Student: The target is an OsmC family protein from Myxococcia. Its site is mostly helical, with flanking loops, and mixes hydrophobic and basic side chains.

Target sequence: MSDPKTRYHAHGVTAPGGEARITTLAATIPFDGSPTMGEEVPGPAHLLASALAACVLKNVERFSHMMPFKYSAAAVDVVLERQESPPRIVRATYTLEVDTDEPRARCQLLHRNITKFGTISNTLARACELSGTTRVRRSGGSVEELDPPASGEG

Starting minibinder, 91 residues: MLSREEKAAIMEEEMAEVGRELGYDRLEVRLYSEEDDPDGETAGLVRFTIRAGDGPPLFVFLNVLDYDTPDDLRRAARDEAEAIHADYVAD

Co-folded model of the target and the binder:
Amino acid sequence: MSDPKTRYHAHGVTAPGGEARITTLAATIPFDGSPTMGEEVPGPAHLLASALAACVLKNVERFSHMMPFKYSAAAVDVVLERQESPPRIVRATYTLEVDTDEPRARCQLLHRNITKFGTISNTLARACELSGTTRVRRSGGSVEELDPPASGEG
Amino acid sequence: MLSREEKAAIMEEEMAEVGRELGYDRLEVRLYSEEDDPDGETAGLVRFTIRAGDGPPLFVFLNVLDYDTPDDLRRAARDEAEAIHADYVAD
């Protein structure tokens, strides 16, 4: 029996005027299907940024089990930049913040793993510039920025 | 064609060698399966745990499916171990 683990499905509908939605698994995501920019629901680029955000956060949770790595919360902000001609995303940037008291060296390893693994991030990195920073929030209230990972290019 | 297990074994041999060069005297390996990652995101993922005596472990992750030949597998294991070690001693 074929195993569809490498395939992902989304169903989308729209109507005149641009009222639209995407259904995937049990989730429904309204989006702006109009040719003009609305401000209440995401457009396609916002959905792409959301996919990268989800990829990063899911990897934080994945590596928390695998390293292991103890954390109490994580948040990520993603910005995509588009050029006008030809229109395409040319840069994706994320800023990850992880609430943890793990030693800095272990936080640095988490940061390395996040930058190295992830289906969505690996896909975007082949299509545009992709960069990310990671900050660590300590229980005492301080925030520290991690160094870029050492180059592992072979 | 090398299997995932054969690829992991090649990386393990190189990891043991580079680990000793870097001062780590213990090595554990885990190759992840579909049961460990129901989303399929880590198919072919291997974790090498290296440590010096009772010191803190370093976790080196690689995906064996990214490499086709023994030379590429060995180079990948060595480069990653050296990069992670460099980050560790710099802190």

Tutor: Every structure and change in binding here is computed, with nothing measured in a lab.

Student: Take E80K/D87N, in the binder's second helix. Both acids form salt bridges with target R112; E80 also pairs with target K116, and D87 hydrogen-bonds to the target's A150 backbone. Is binding predicted to be unaffected?

Tutor: No, it is predicted to drop sharply, with no reliable pose. Removing both acids and adding a positive charge probably clashes with this basic patch. The start remains the incumbent, our best design so far.

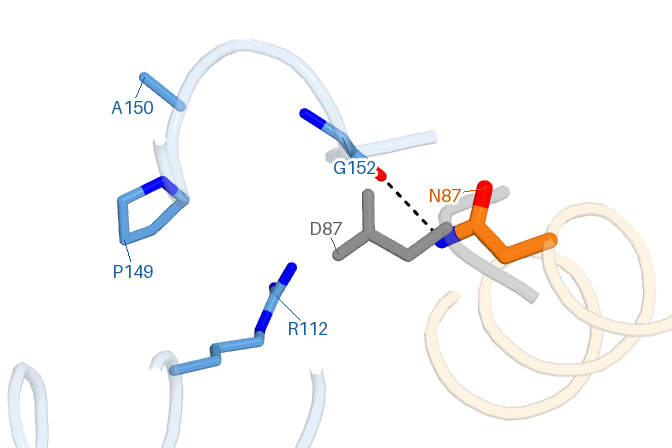
D87N beside target R112, P149, A150 and G152, with the old side chain gray, the new one orange and target residues blue. Each close-up shows one of several predicted models, with close polar atoms joined by dashes; a bond that most other predictions lack is treated as absent in the text.

Student: In the third strand, F59 touches target M67, while F61 nestles against target F63, M66, M67, N113 and F117. What's the predicted effect of F59W/F61S?

Tutor: Negative. The binder cannot be placed confidently. Serine probably leaves that hydrophobic patch uncovered, though tryptophan's bulk may also hurt.

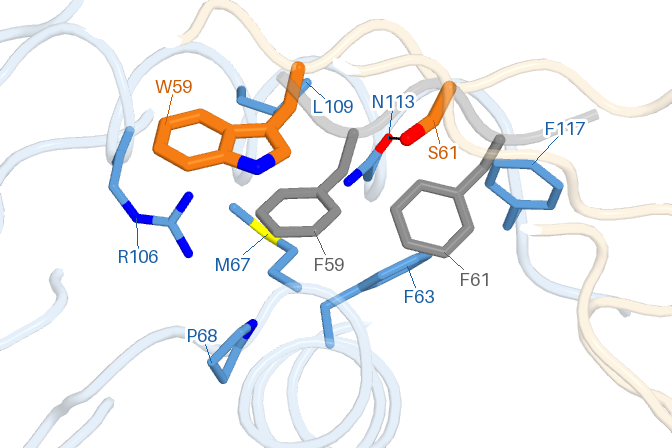
F59W/F61S with target F63, M67, L109, N113 and F117.

Student: I only have budget for predicted improvements. Does D37E/L45I qualify? Loop residue D37 grazes target R62, and second-strand L45 rests on target M66 and F117.

Tutor: It qualifies; predicted binding goes up, making this the incumbent. E37 forms a salt bridge with target R62, plausibly through its longer reach, while I45 keeps leucine's partners. Elsewhere, D39's hydrogen bond to target Y8 and D87's bridge to target R112 disappear. This candidate alone cannot divide the credit.

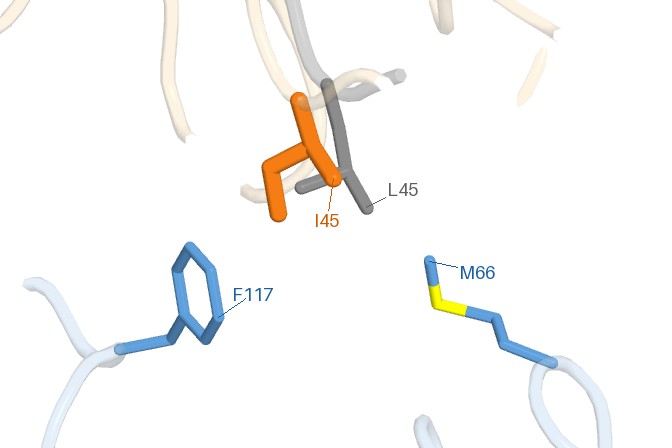
L45I with target M66 and F117.

Student: Would E37G, replacing that partner of target R62, leave binding unaffected?

Tutor: No, modelled binding drops. Glycine makes no lasting target contact, suggesting the bridge matters, and it may also loosen the loop.

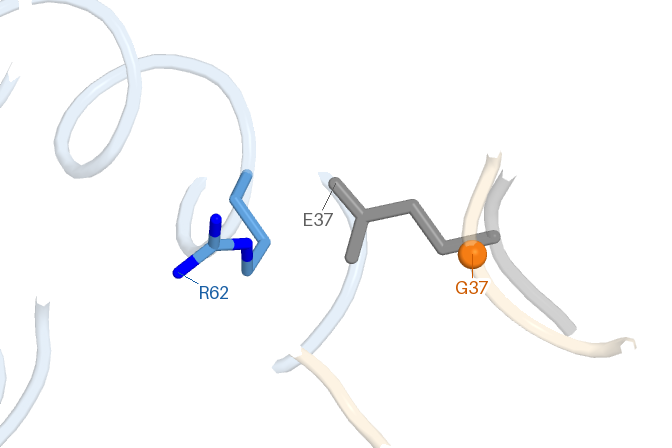
E37G with target R62.

Student: Second-strand R47 hydrogen-bonds to the target's M66 backbone, and third-strand L62 brushes target K116 and F117. What's the effect of R47W/L62F?

Tutor: Strongly negative, the prediction says. With no trustworthy pose, contacts cannot explain it, but two bulky rings may be hard to accommodate.

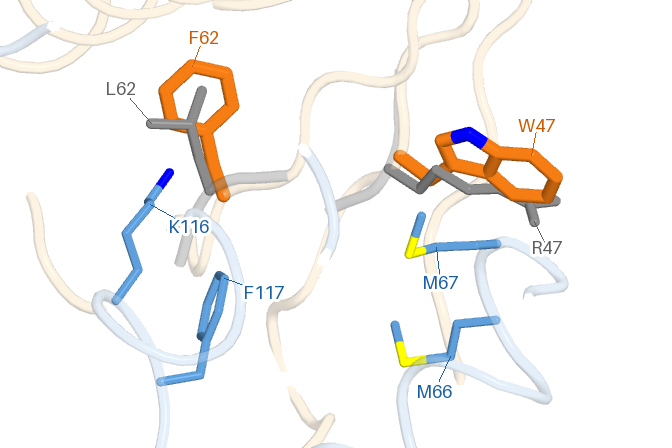
R47W/L62F with target M66, M67, K116 and F117.

Student: I84, in the second helix, leans on target L109 and R112. Does I84V earn a place in my budget?

Tutor: It does; predicted binding rises, and it joins the incumbent. V84 keeps target L109, D87 regains its bridge to target R112, and D79 meets target E153, although F61 loses a backbone hydrogen bond to target K116. The smaller side chain may let the helix settle differently.

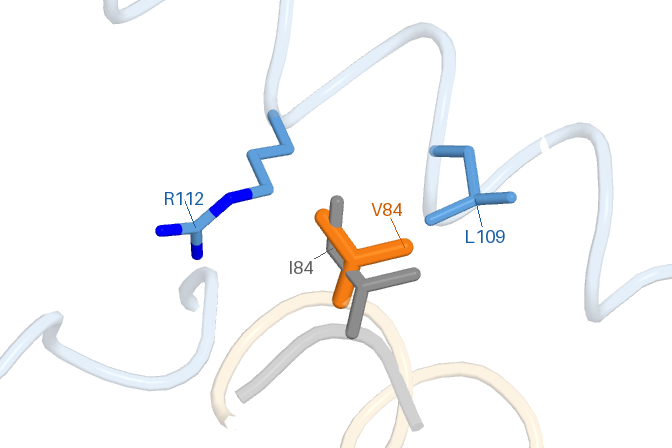
I84V with target L109 and R112.

Student: R47 bonds to the target's M66 backbone, and second-helix D79 touches target G152 and E153 and hydrogen-bonds to the G154 backbone. Would R47K/D79R leave binding unchanged?

Tutor: Yes, essentially unchanged in the prediction, so the incumbent stays. K47 bonds to the backbones of target M66 and M67, while R79 keeps the packing but loses the bond to target G154. Gain and loss may cancel.

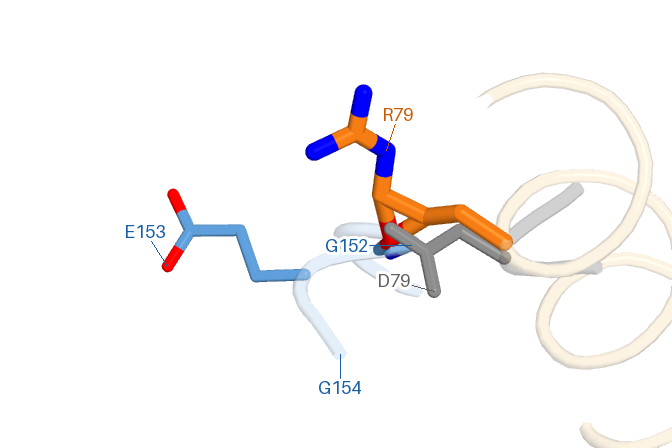
D79R with target G152, E153 and G154.

Student: Loop residue E41 pairs with target R62 and hydrogen-bonds to target T119; second-helix R75 has no stable target contact. Your verdict on E41Q/R75Y?

Tutor: Negative for predicted binding. Q41 retains only a hydrogen bond to target R62, and Y75 finds no partner. The lost salt bridge is a likely cause, though Y75 could act indirectly.

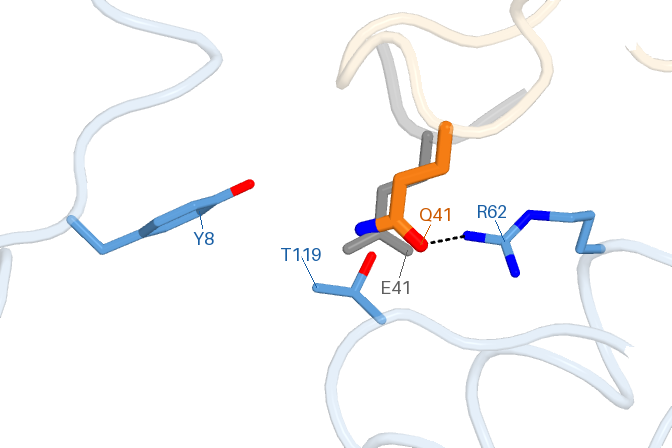
E41Q with target Y8, R62 and T119.

Student: Does F61V/Y88H qualify as an improvement? F61 covers the hydrophobic patch, and second-helix Y88 skims target A105.

Tutor: It doesn't; computed binding falls steeply. H88 still skims target A105, but V61 reaches only target F117. Valine seems too small to span the patch.

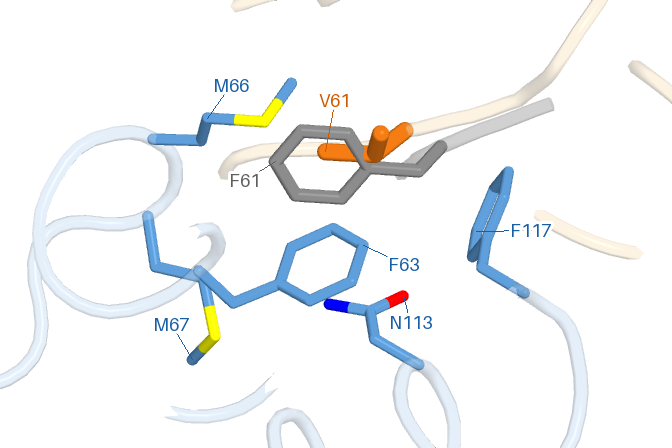
F61V with target F63, M66, M67, N113 and F117.

Student: L62 grazes target F117, and V84 sits against target L109. Is it true that L62V/V84D would make no difference?

Tutor: Yes, predicted binding is about level, and neither mutation is kept. V62 still grazes target F117. D84 touches target L109 and R112 and forms salt bridges with R112 and K116. Stripping water from the acid may offset those gains.

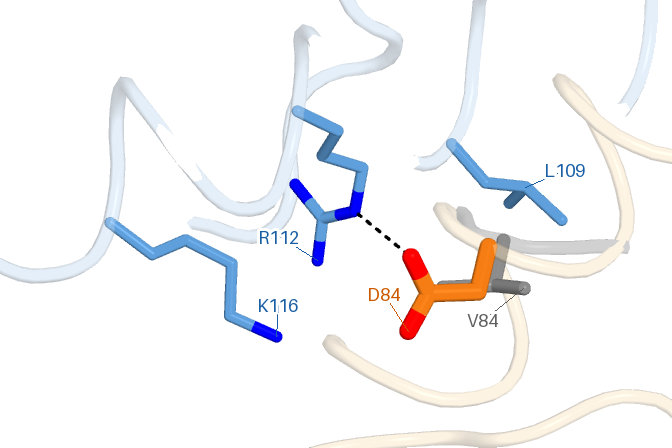
V84D with target L109, R112 and K116.

Student: With F59 on target M67 and F61 across the hydrophobic patch, what does F59H/F61V do?

Tutor: Its predicted effect is very negative, and no dependable pose emerges. Losing both phenylalanines probably removes too much nonpolar surface, consistent with the earlier candidate carrying F61V.

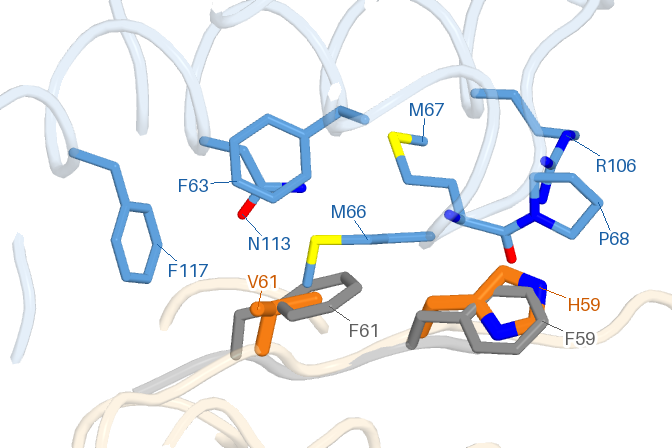
F59H/F61V with target F63, M66, M67, N113 and F117.

Student: Is E34D/F61M worth funding? Loop residue E34 only brushes target K5, and F61 has its usual patch.

Tutor: No; predicted binding goes down. D34 still brushes target K5. M61 holds target F63, M66, M67 and F117 but misses N113. Flexible methionine seems only a partial substitute for a flat ring, though its effect isn't isolated.

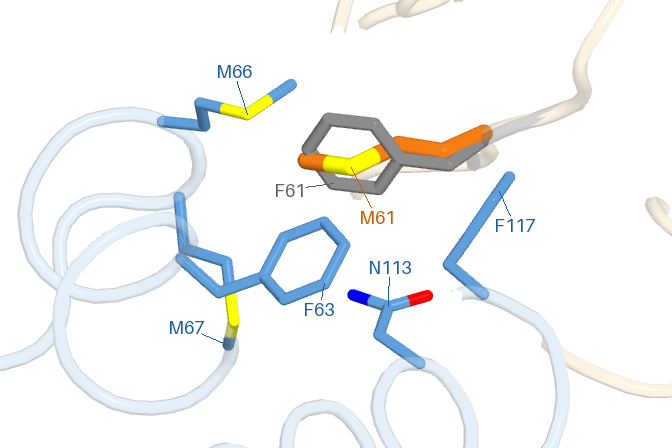
F61M with target F63, M66, M67, N113 and F117.

Student: L62 makes only glancing contact with target F117. Would L62H leave binding unaffected?

Tutor: Yes, essentially unaffected as modelled, so it isn't adopted. H62 lightly touches target K116 and F117, and F61 recovers its backbone bond to target K116. This side chain seems peripheral.

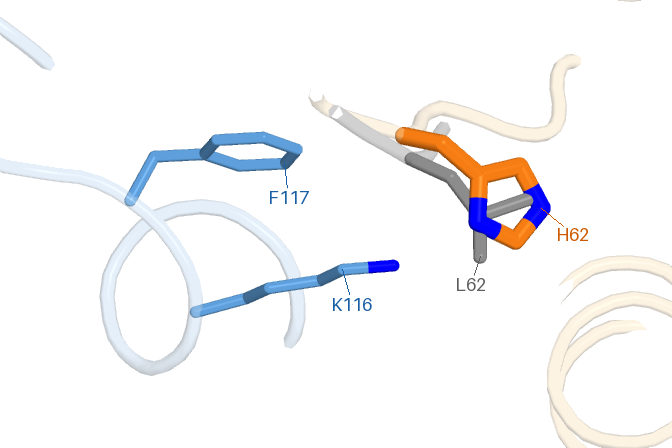
L62H with target K116 and F117.

Student: E37 pairs with target R62. What about reverting it with E37D?

Tutor: Negative, by prediction. D37 has the same charge but no steady contact, so glutamate's extra methylene probably supplies the reach. That supports a real contribution from D37E in the earlier pair.

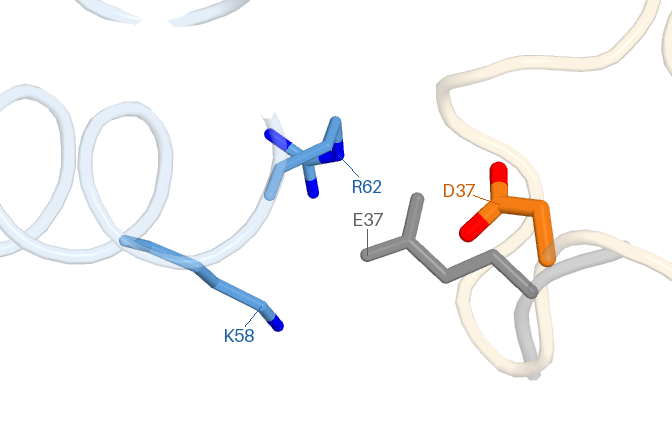
E37D with target K58 and R62.

Student: D79 lies along target G152 to G154, and V84 touches target L109. Does D79N/V84L make my budget?

Tutor: It doesn't; expected binding drops sharply. L84 touches target L109 and R112, but N79 loses the target's tail, and binder A83 and D87 lose target A150 and Q108, respectively. The helix may shift, and either mutation could be responsible.

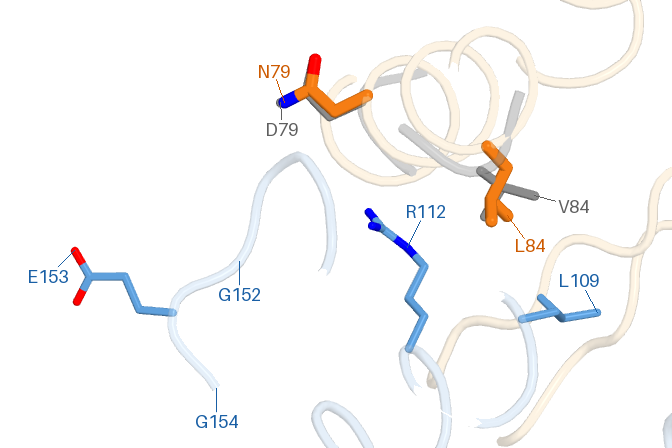
D79N/V84L with target L109, R112, G152, E153 and G154.

Student: R47 bonds to the target's M66 backbone, and F59 rests on target M67. Would binding stay the same with R47K/F59L?

Tutor: No, it is predicted to rise, and both enter the incumbent. K47 bonds to the backbones of target M66 and M67, and L59 touches target M67 and L109, although E80's bridge to target K116 lapses. Leucine may fit better between those hydrophobic residues, but neither mutation is tested alone.

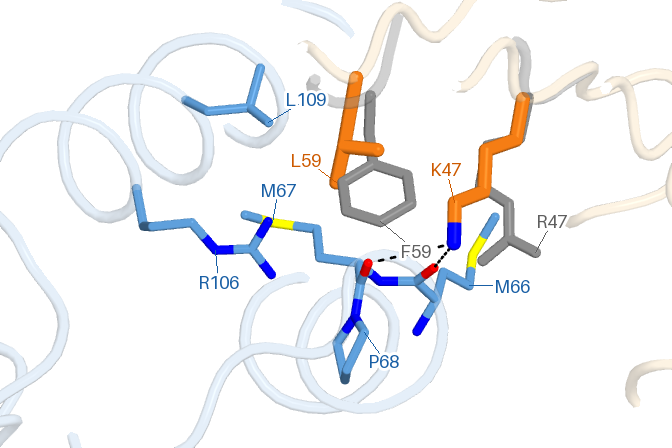
R47K/F59L with target M66, M67 and L109.

Student: In the binder's loop, D39 forms salt bridges with target K58 and R62, and T42 lies against that arginine. What's the effect of D39H/T42Q?

Tutor: Negative, as computed. Q42 hydrogen-bonds to target R62 and touches target F117, but H39 merely grazes target K58, and D87 loses its bridge to target R112. The lost charge pairs probably outweigh the additions.

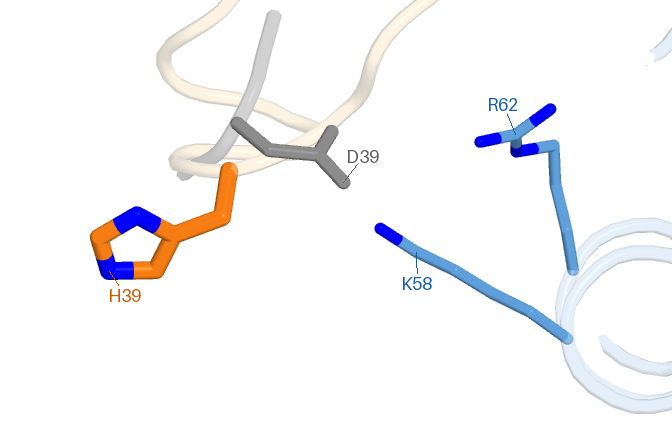
D39H with target K58 and R62.

Student: Does T42I/H85Y qualify? T42 contacts target R62, while second-helix H85 has no persistent target partner.

Tutor: It qualifies; predicted binding goes up, giving a new incumbent. I42 still lies against target R62, and Y85 makes no steady contact, so the contacts don't explain the gain. Isoleucine might better suit the arginine's nonpolar stem.

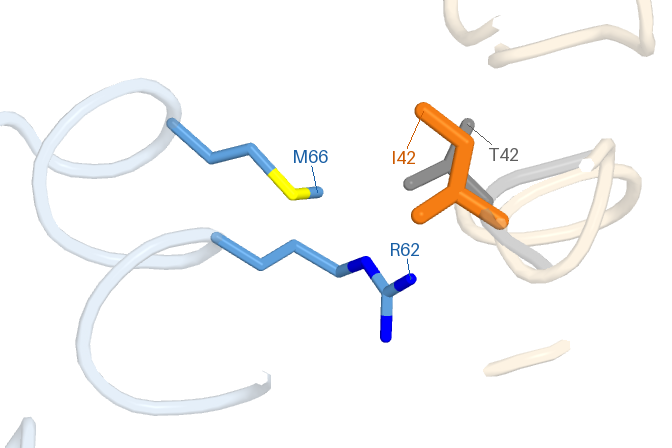
T42I with target R62 and M66.

Student: Which design comes out best overall?

Tutor: That incumbent, carrying D37E/T42I/L45I/R47K/F59L/I84V/H85Y. It is predicted to bind far better than the start, with a confidently modelled interface.

Its sequence: MLSREEKAAIMEEEMAEVGRELGYDRLEVRLYSEEDEPDGEIAGIVKFTIRAGDGPPLLVFLNVLDYDTPDDLRRAARDEAEAVYADYVAD

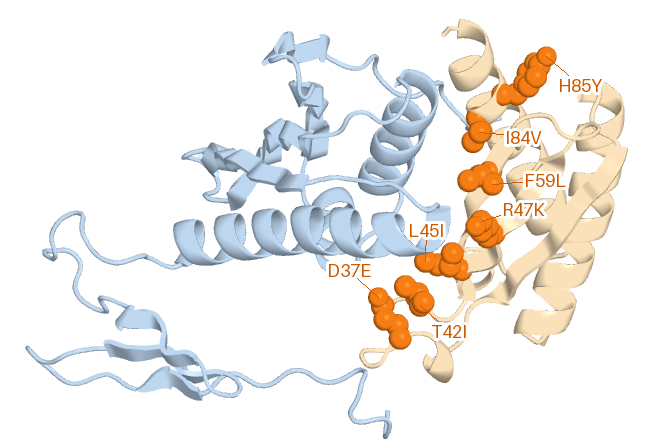
The whole final complex, with the target pale blue, the binder pale orange and side chains that differ from the start as orange spheres.

Student: So what does this target want from a binder?

Tutor: The predictions favor a hydrophobic center flanked by acids. Binder F61 spans the patch around target F63, M66, M67 and F117, with aliphatic I45 and L59 alongside and K47 donating hydrogen bonds to the target's backbone.

In the binder's loop, they favor E37, D39 and E41 facing target K58 and R62, with glutamate's length mattering at 37. On the second helix, they favor acidic E80 and D87 by target R112 and K116, and valine over isoleucine at 84.

They argue against replacing F61 with something smaller or more flexible, shortening E37, and neutralizing or reversing those acids. R47W/L62F and D79N/V84L also look like pairs to avoid. Much of this evidence comes from paired mutations, so the preferences at binder positions 37 and 84 are the most cleanly supported.